# A nanobody against a CGNR zinc finger protein

The surface covered by this nanobody is largely helical and rich in charge. It belongs to a zinc finger CGNR domain-containing protein from Actinomycetes, and it offers several arginines, a pair of aspartates, and nonpolar side chains where a strand meets the helices.

Target sequence: MTSAGMVLRSHTGVEYRFDPGALCLELLVTGGPGPYRRYEVLHAPDDLVAWAERSRLTPTPRLRVTAEHVAAARRFRDALLRVVHAPTPDGADLEVVNAAARRPALAPVIGPGGAKAWAGEPDGEQLLATVARDAVELLTGAFAHRVRTCSAADCRLVYVDTSRPGSRRWCSMEHCGNRHKVRAARARRTEGG

Starting nanobody: EVQLVESGGGLVQPGGSLRLSCAASGFTSNKGAMSWVRQAPGKGLEWVADIILYDGETYYVDSVKGRFTISRDNAKKSLYLQMNSLRAEDTAVYYCARYEPVGFPFDFTEHRGQGTLVTVSS

Predicted complex (target, then binder):
């Protein structure tokens, strides 16, 4: 089976795996406010369906999604991004997250053969409520202080550092981490000359 | 061939209004977003407003909320920026831009026009 996380593609076309560590943080890769709008991938209902298929949700829910669900998902994602970047989050942004979390979420059930399934005909509002509850759990839980942005200057991916030392600095060692180590090693060698 | 051509810039007094237009051609999809971005003298590019082409949802930088309105006409494939209550700080070259993501996520193709100058001065 594949490793955890999502396959991303750098601006140079190189694919790499990124595991943000939480369902709600997986939504942050889809765009954001202001300069992040150029990366927007949530335009139409099928885009939110495609995101859910790539997410850690198991099994993939068969979603009914409207344009209003997508607009709500964009606004929630933008608010969550501002919350995780702010030392003191804005109350209005927190209310966007909390309001979404109060709505009915995806309901897990035991399906045929004992396999997990989702009850009823789930929709984009239930998807968003599920994502928002994950955000509340993350930001009020033991790893809240470890939600971080990648240290590379040109990378803005958000992840939760669940590593034992708590010292993860980059979205991926195979991408941003290795670039930093090569630059730092070069700088140390030239100081001895 | 994709083209974006801005027009409607000019000199206006503080408190005045202007309407910018962007004629877009060579696009065959209603997916994506279109934006107005601006560059003040000696400054970098600043995002101003977006519209999501599929559903018409709009977004604004805080400094222009309530004063600027982004809109478009799907039939004419035109983008507009209505600018009211203009301030000296709004002086900039305004660019119409379209961003098309080329993968999930973070890579995009940018199409941007040549810009139109807006000067707000007494």
């Amino acid at each position: 089976m594949t490793s955890a996380g999502m396959v991303l593609r750098s601006h140079t076309g190189v694919e790499y795996r990124f595991d943000p560590g939480a369902l709600c943080l997986e939504l942050l890769v889809t765009g954001g406010p202001g300069p992040y709008r150029r990366y927007e991938v949530l335009h139409a209902p099928d885009d939110l369906v495609a995101w859910a298929e790539r997410s850690r949700l198991t099994p993939t829910p068969r979603l009914r999604v409207t344009a209003e669900h997508v607009a709500a998902a964009r606004r929630f994602r933008d608010a969550l991004l501002r919350v995780v970047h702010a030392p003191t989050p804005d109350g209005a942004d927190l209310e966007v997250v909390n309001a979404a979390a109060r709505r009915p979420a995806l309901a897990p059930v035991i399906g045929p053969g004992g396999a997990k399934a989702w009850a009823g005909e789930p929709d984009g509002e239930q998807l968003l409520a599920t994502v928002a509850r994950d955000a509340v759990e993350l930001l009020t839980g033991a790893f809240a202080h470890r939600v971080r942005t990648c240290s590379a200057a040109d990378c803005r991916l958000v992840y939760v550092d669940t590593s034992r030392p708590g010292s993860r600095r980059w979205c991926s060692m195979e991408h941003c981490g290795n670039r930093h180590k090569v630059r730092a090693a070069r700088a140390r060698r030239t100081e001895g000359g | 061939e994709v083209q974006l051509v801005e027009s409607g810039g000019g000199l206006v007094q503080p408190g005045g209004s202007l309407r910018l237009s962007c004629a877009a051609s060579g696009f065959t999809s209603n997916k994506g977003a279109m934006s107005w971005v601006r560059q003040a003298p000696g400054k970098g590019l600043e995002w101003v407003a977006d519209i999501i082409l599929y559903d018409g949802e709009t977004y604004y930088v805080d400094s222009v909320k309530g004063r600027f309105t982004i809109s478009r006409d799907n039939a004419k494939k035109s983008l507009y920026l209505q600018m009211n209550s203009l301030r000296a700080e709004d002086t900039a070259v305004y660019y119409c831009a379209r961003y098309e993501p080329v993968g999930f996520p973070f890579d995009f193709t940018e199409h941007r026009g040549q810009g139109t100058l807006v000067t707000v001065s007494s």

All structures and binding effects described here are computed by a structure prediction model, not measured at the bench. Each mutant is compared with the reference, the best design so far. The binder uses all three of its variable loops, CDR1, CDR2 and CDR3.

## The nonpolar patch and the aspartate pair

The first mutant combines T58I and P105F. Binder T58 grazes target R75, while P105 in CDR3 rests on target L8 and V29. Computed binding goes down. The model cannot place this mutant reliably, so neither mutation can be singled out.

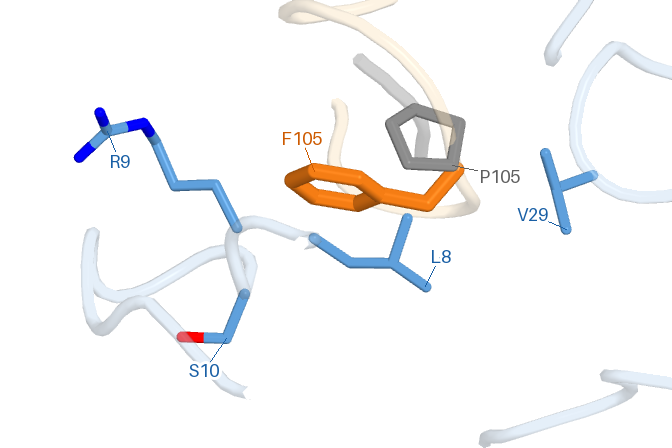
P105F beside target L8, R9 and V29, with the old side chain gray, the new one orange and target residues blue. Here and below, any dashes link polar atoms that lie close in one sampled model; only those that persist from model to model count as bonds in the text.

Next come K31T and F108E. Binder K31 forms salt bridges with target D46 and D47, and F108 lies against target R38 and Y39. The pair is predicted to be very harmful. No dependable pose emerges, but losing the positive charge opposite the aspartates is a plausible cause.

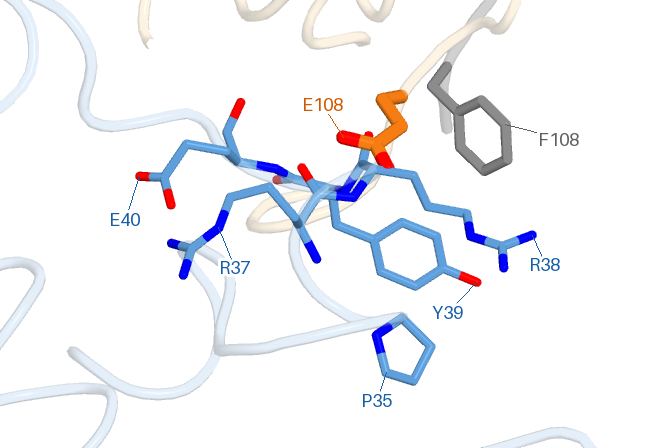
F108E overlaid on the reference pose, near target R38, Y39 and E40.

## CDR2 and the helical face

Y54R and Y59L replace two binder tyrosines. Y54 covers target H43, A44 and P45; Y59 leans on target R37 and R75 and hydrogen-bonds to R74. By the model, this mutant is far less likely to bind. Its position is uncertain, and the loss of either ring could be responsible.

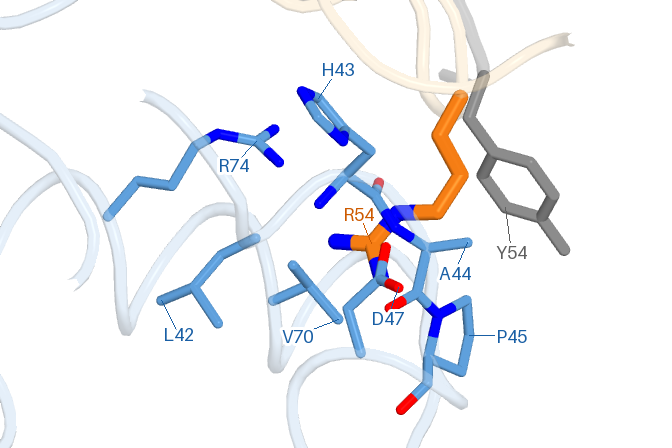
Y54R overlaid on the reference pose, near target H43, A44 and P45.

D55H changes the binder aspartate that pairs with target R74, and Y59N accompanies it, replacing the tyrosine among target R37, R74 and R75. Together they are predicted to destabilize the complex. There is no trustworthy structure to inspect, though an acid and a broad ring probably suit these arginines better than the replacements do.

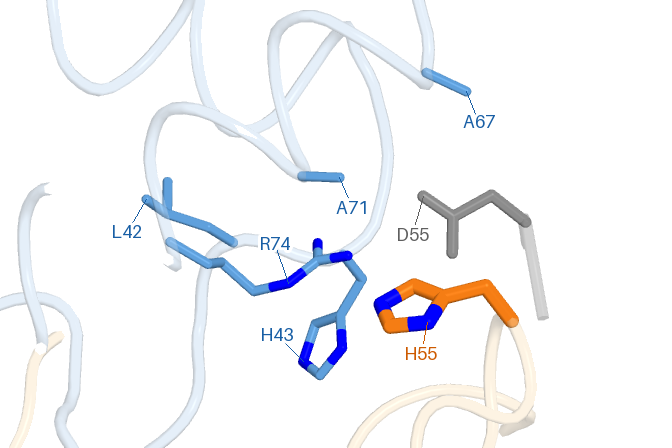
D55H near target A67, A71 and R74.

## CDR3 and the contacts around target H43

P105F now appears alone, replacing the proline on target L8 and V29. The mutation is predicted to be harmful in the starting design. The model settles on no clear pose, so contacts cannot explain the result.

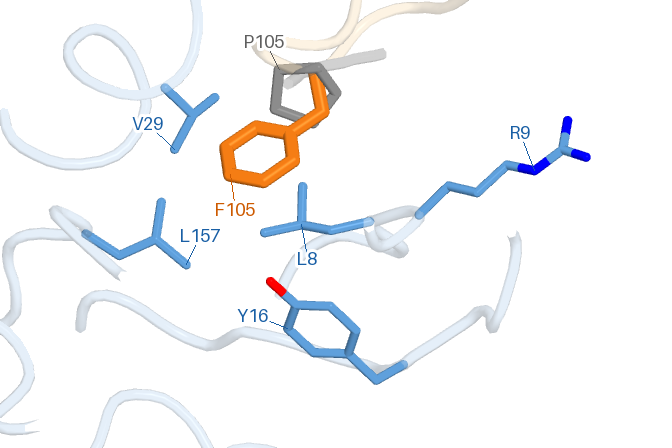
P105F overlaid on the reference pose, near target L8, Y16 and V29.

The following mutant carries G32T and F106R. Binder G32 only brushes target H43, and F106 sits against target Y39 and L157. Computed binding goes up, and both mutations enter the reference. T32 now meets target H43, while R106 lies along target Y36, Y39 and L157 and hydrogen-bonds to the backbone of L28 and C155. Arginine may help by combining a long packing surface with a polar tip, although this comparison cannot divide the credit.

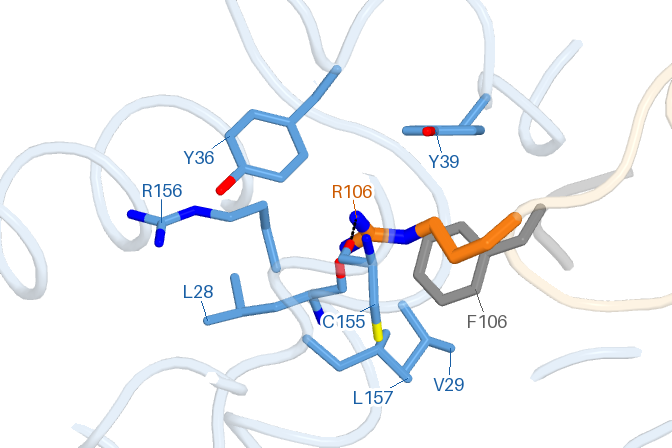
F106R among target L28, Y36, Y39, C155 and L157.

K31T is then paired with Y54H. In the current reference, binder K31 bridges to target D47, and Y54 touches target A44 and P45. The model makes binding much less likely and gives no reliable placement. The missing charge, the smaller ring, or both may be to blame.

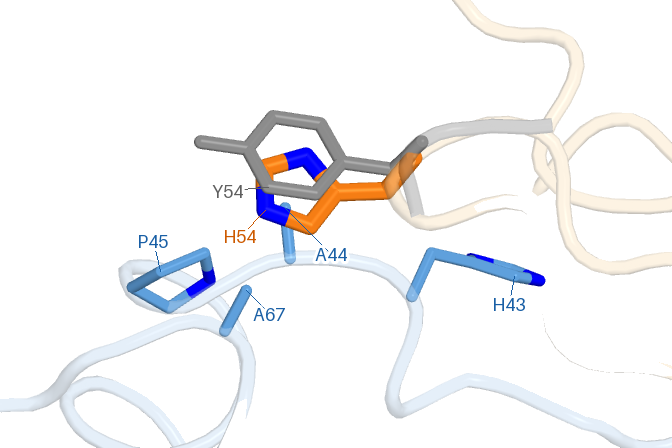
Y54H overlaid on the reference pose, near target H43, A44 and P45.

F108S removes the binder ring that lies on target R38 and Y39. It is predicted to stabilize the complex and is carried forward. S108 hydrogen-bonds to the backbone of target R38. Elsewhere, binder K31, A33 and I52 gain contacts with target H43, R37 and E40 respectively, while binder T32 and I52 leave H43 and binder W47 leaves R37. A small polar residue probably reaches the backbone more easily and lets the binder settle differently.

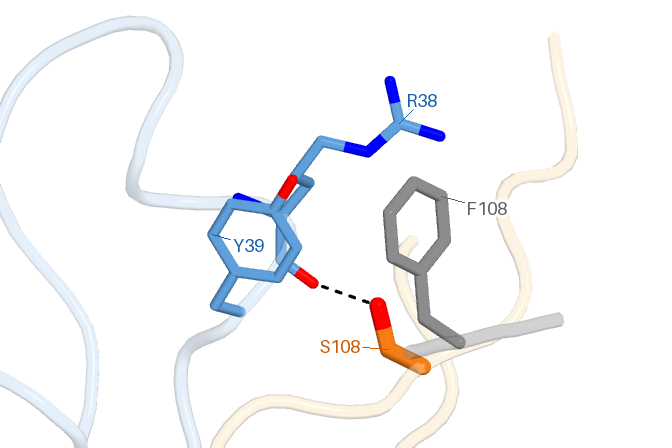
F108S beside target R38 and Y39.

P105F is made in this updated reference, where the proline only skims target L8, V29 and V41. Here it is predicted to be helpful, and it joins the reference. F105 nestles among target M6, L8, V29, T30, V41, W51 and R54, and its backbone hydrogen-bonds to that of target R9. Binder R106 and D107 also gain contacts with target L8 and R9, while binder F104 loses L8 and I52 loses target E40.

The ring appears to fill a largely nonpolar pocket. Since the same mutation lowers computed binding in the starting design, the changes at binder positions 32, 106 and 108, or some of them, presumably let the loop present it properly.

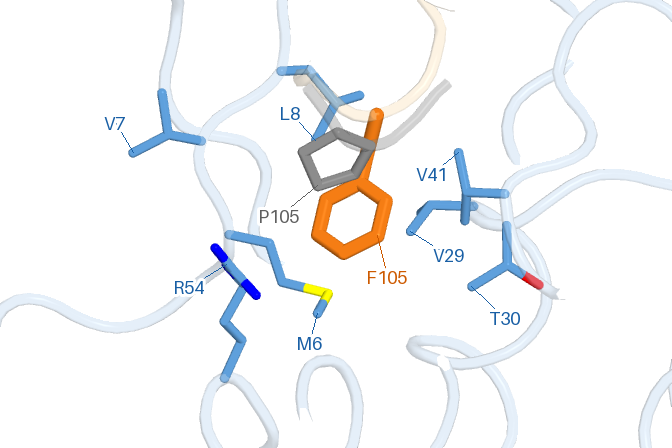
P105F among target M6, L8, V29, T30, V41 and R54.

## The target stretch from R37 to D47

K31L and Y99H come together. Binder K31 touches target H43 and pairs with D46 and D47, while Y99 rests against target R37 and R38. Computed binding drops steeply, with no credible pose. Leucine cannot form salt bridges and histidine offers less surface than tyrosine, so either could contribute.

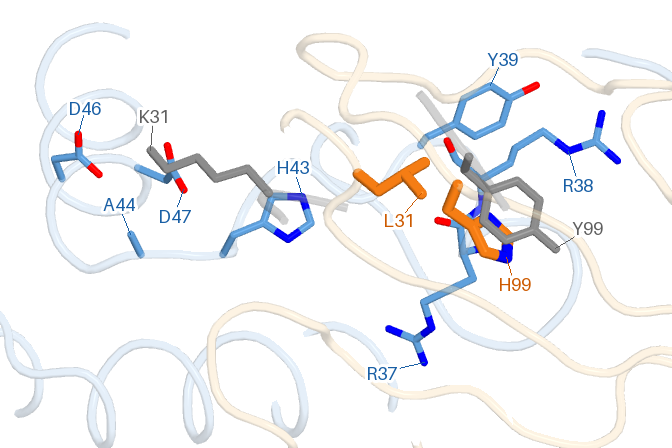
K31L and Y99H overlaid on the reference pose, near target R37, R38, D46 and D47.

Y54E puts an acid in place of the binder ring on target H43 and A44. This single mutation is predicted to destabilize the complex severely. Its contacts are unresolved, but it probably sacrifices packing and may bring negative charge too near target D47. A need for the tyrosine ring would also fit the mutants containing Y54R and Y54H.

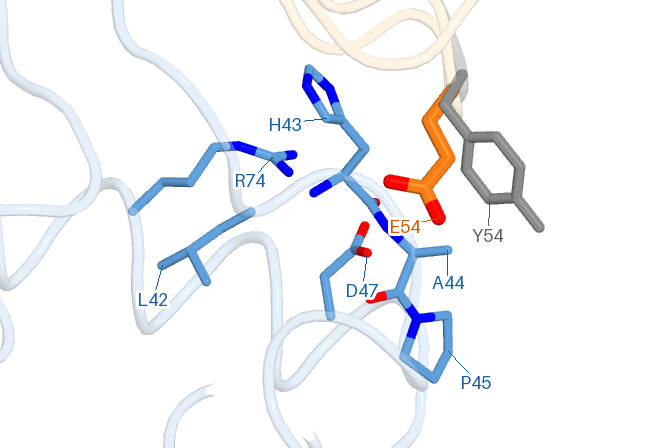
Y54E overlaid on the reference pose, near target H43, A44 and D47.

## The C155 loop and the target's arginines

R106K keeps the charge of a binder residue that contacts target L8, Y39 and L157 and hydrogen-bonds to the C155 backbone. The swap is predicted to be very harmful. K106 retains only the L157 contact, and other contacts rearrange, with binder K31 losing target H43 and D47. Charge alone seems insufficient: lysine lacks arginine's flat tip, which can both pack and donate hydrogen bonds.

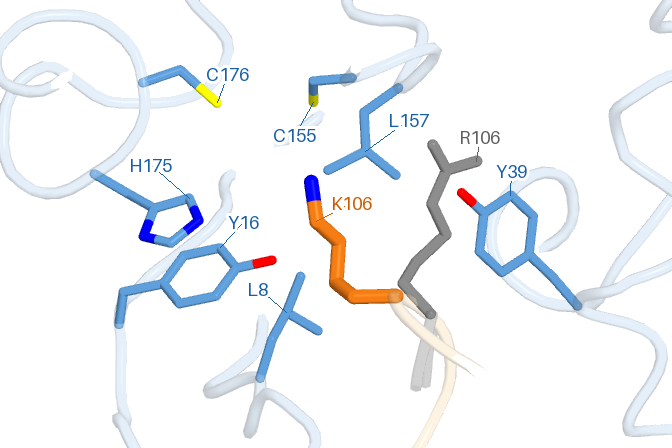
R106K near target L8, Y39, C155 and L157.

R106F exchanges that same arginine, bonded to target C155, for the original phenylalanine. By the model, binding becomes less likely. F106 fits against target L8, Y36, Y39, C155 and L157 and makes a backbone hydrogen bond with V29. However, the hydrogen bond to C155 is gone, as is the one between binder F105 and target R9. Packing apparently compensates only in part, which supports a role for arginine itself.

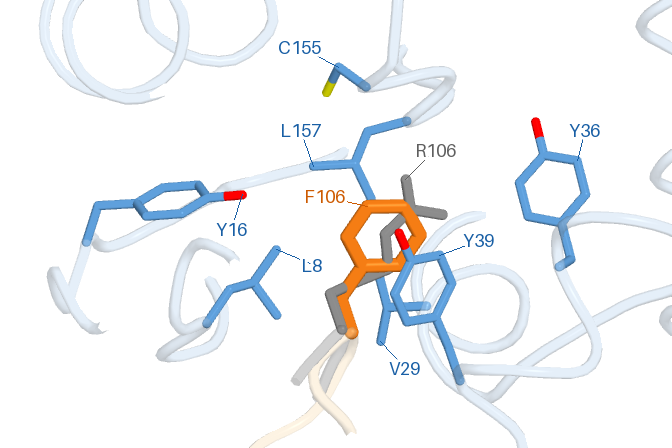
R106F among target L8, Y36, Y39, C155 and L157.

T58E alters a binder residue whose backbone hydrogen-bonds to target R75. It is predicted to be harmless but brings no clear gain, so the reference keeps threonine. E58 makes the same bond, probably because a backbone contact depends little on the side chain.

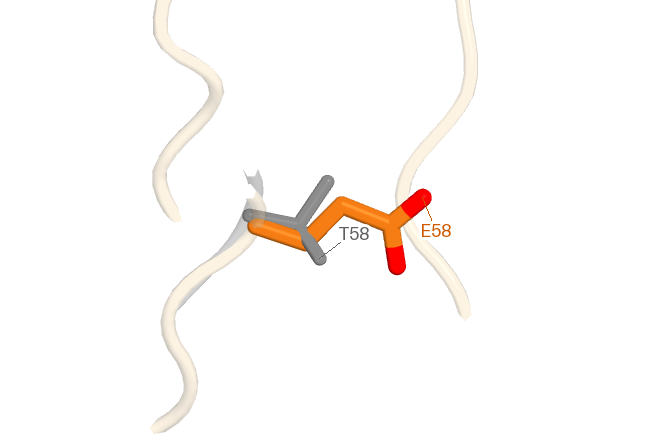
T58E, with no target residue close enough to be drawn.

Y99Q and R106L change two CDR3 residues: Y99, on target R37 and R38, and R106, which touches target L8, Y39 and L157 and bonds to C155. Computed binding falls sharply. The binder shifts, with Q99 touching target R38 and hydrogen-bonding to its backbone, and L106 reaching only target L157. Binder K31 loses target H43 and D47 while gaining A44. The resemblance to R106K suggests that losing arginine matters, though Y99Q may contribute too.

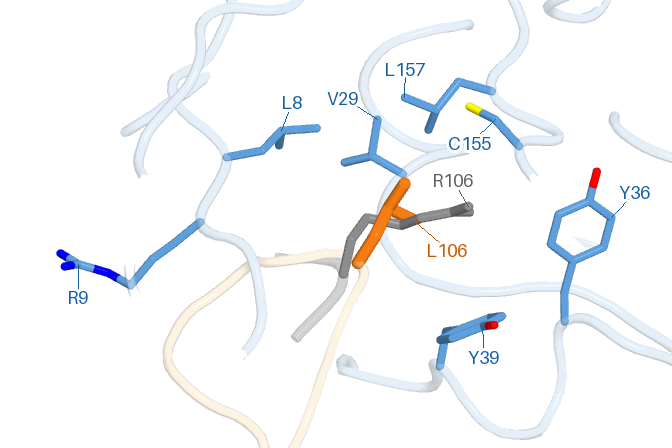
R106L near target L8, Y39, C155 and L157.

## The whole interface

The best design carries G32T, P105F, F106R and F108S. Its interface is modelled with confidence, and it is predicted to be far more likely to bind than the starting nanobody.

Final sequence: EVQLVESGGGLVQPGGSLRLSCAASGFTSNKTAMSWVRQAPGKGLEWVADIILYDGETYYVDSVKGRFTISRDNAKKSLYLQMNSLRAEDTAVYYCARYEPVGFFRDSTEHRGQGTLVTVSS

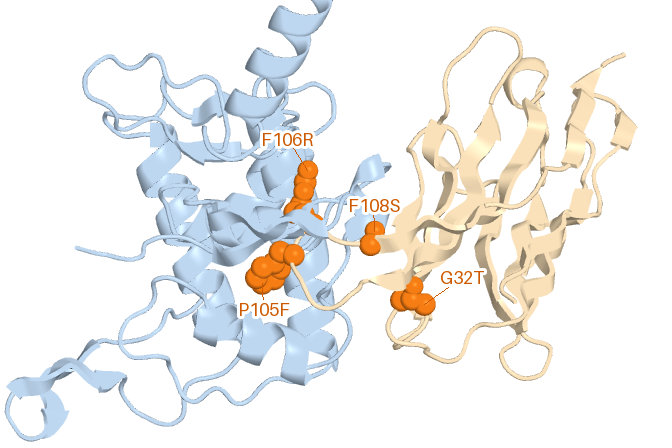
The final complex, with the target pale blue, the binder pale orange and the side chains that differ from the start as orange spheres.

In the binder's CDR3, the predictions favor arginine at 106 to reach the target's C155 backbone, a small polar serine at 108 beside target R38, and phenylalanine at 105 in the nonpolar pocket. That ring is favored only in the design already carrying T32, R106 and S108; the separate value of T32 is untested.

Across the charged face, the favored design keeps binder K31 opposite the aspartate pair, and binder D50, D55 and E57 opposite target R37, R74 and R75. Tyrosines at binder positions 54, 59 and 99 supply packing. Of all these residues, only Y54 is mutated alone, so the case for the others is less direct. Binder position 58 tolerates glutamate.

The predictions argue against an acid at binder position 54, against lysine or phenylalanine at 106, and against combinations that remove K31, R106 or the interface tyrosines. Overall, they favor a binder that matches the target's charges, lays rings on its exposed surface and hydrogen-bonds to its accessible backbone.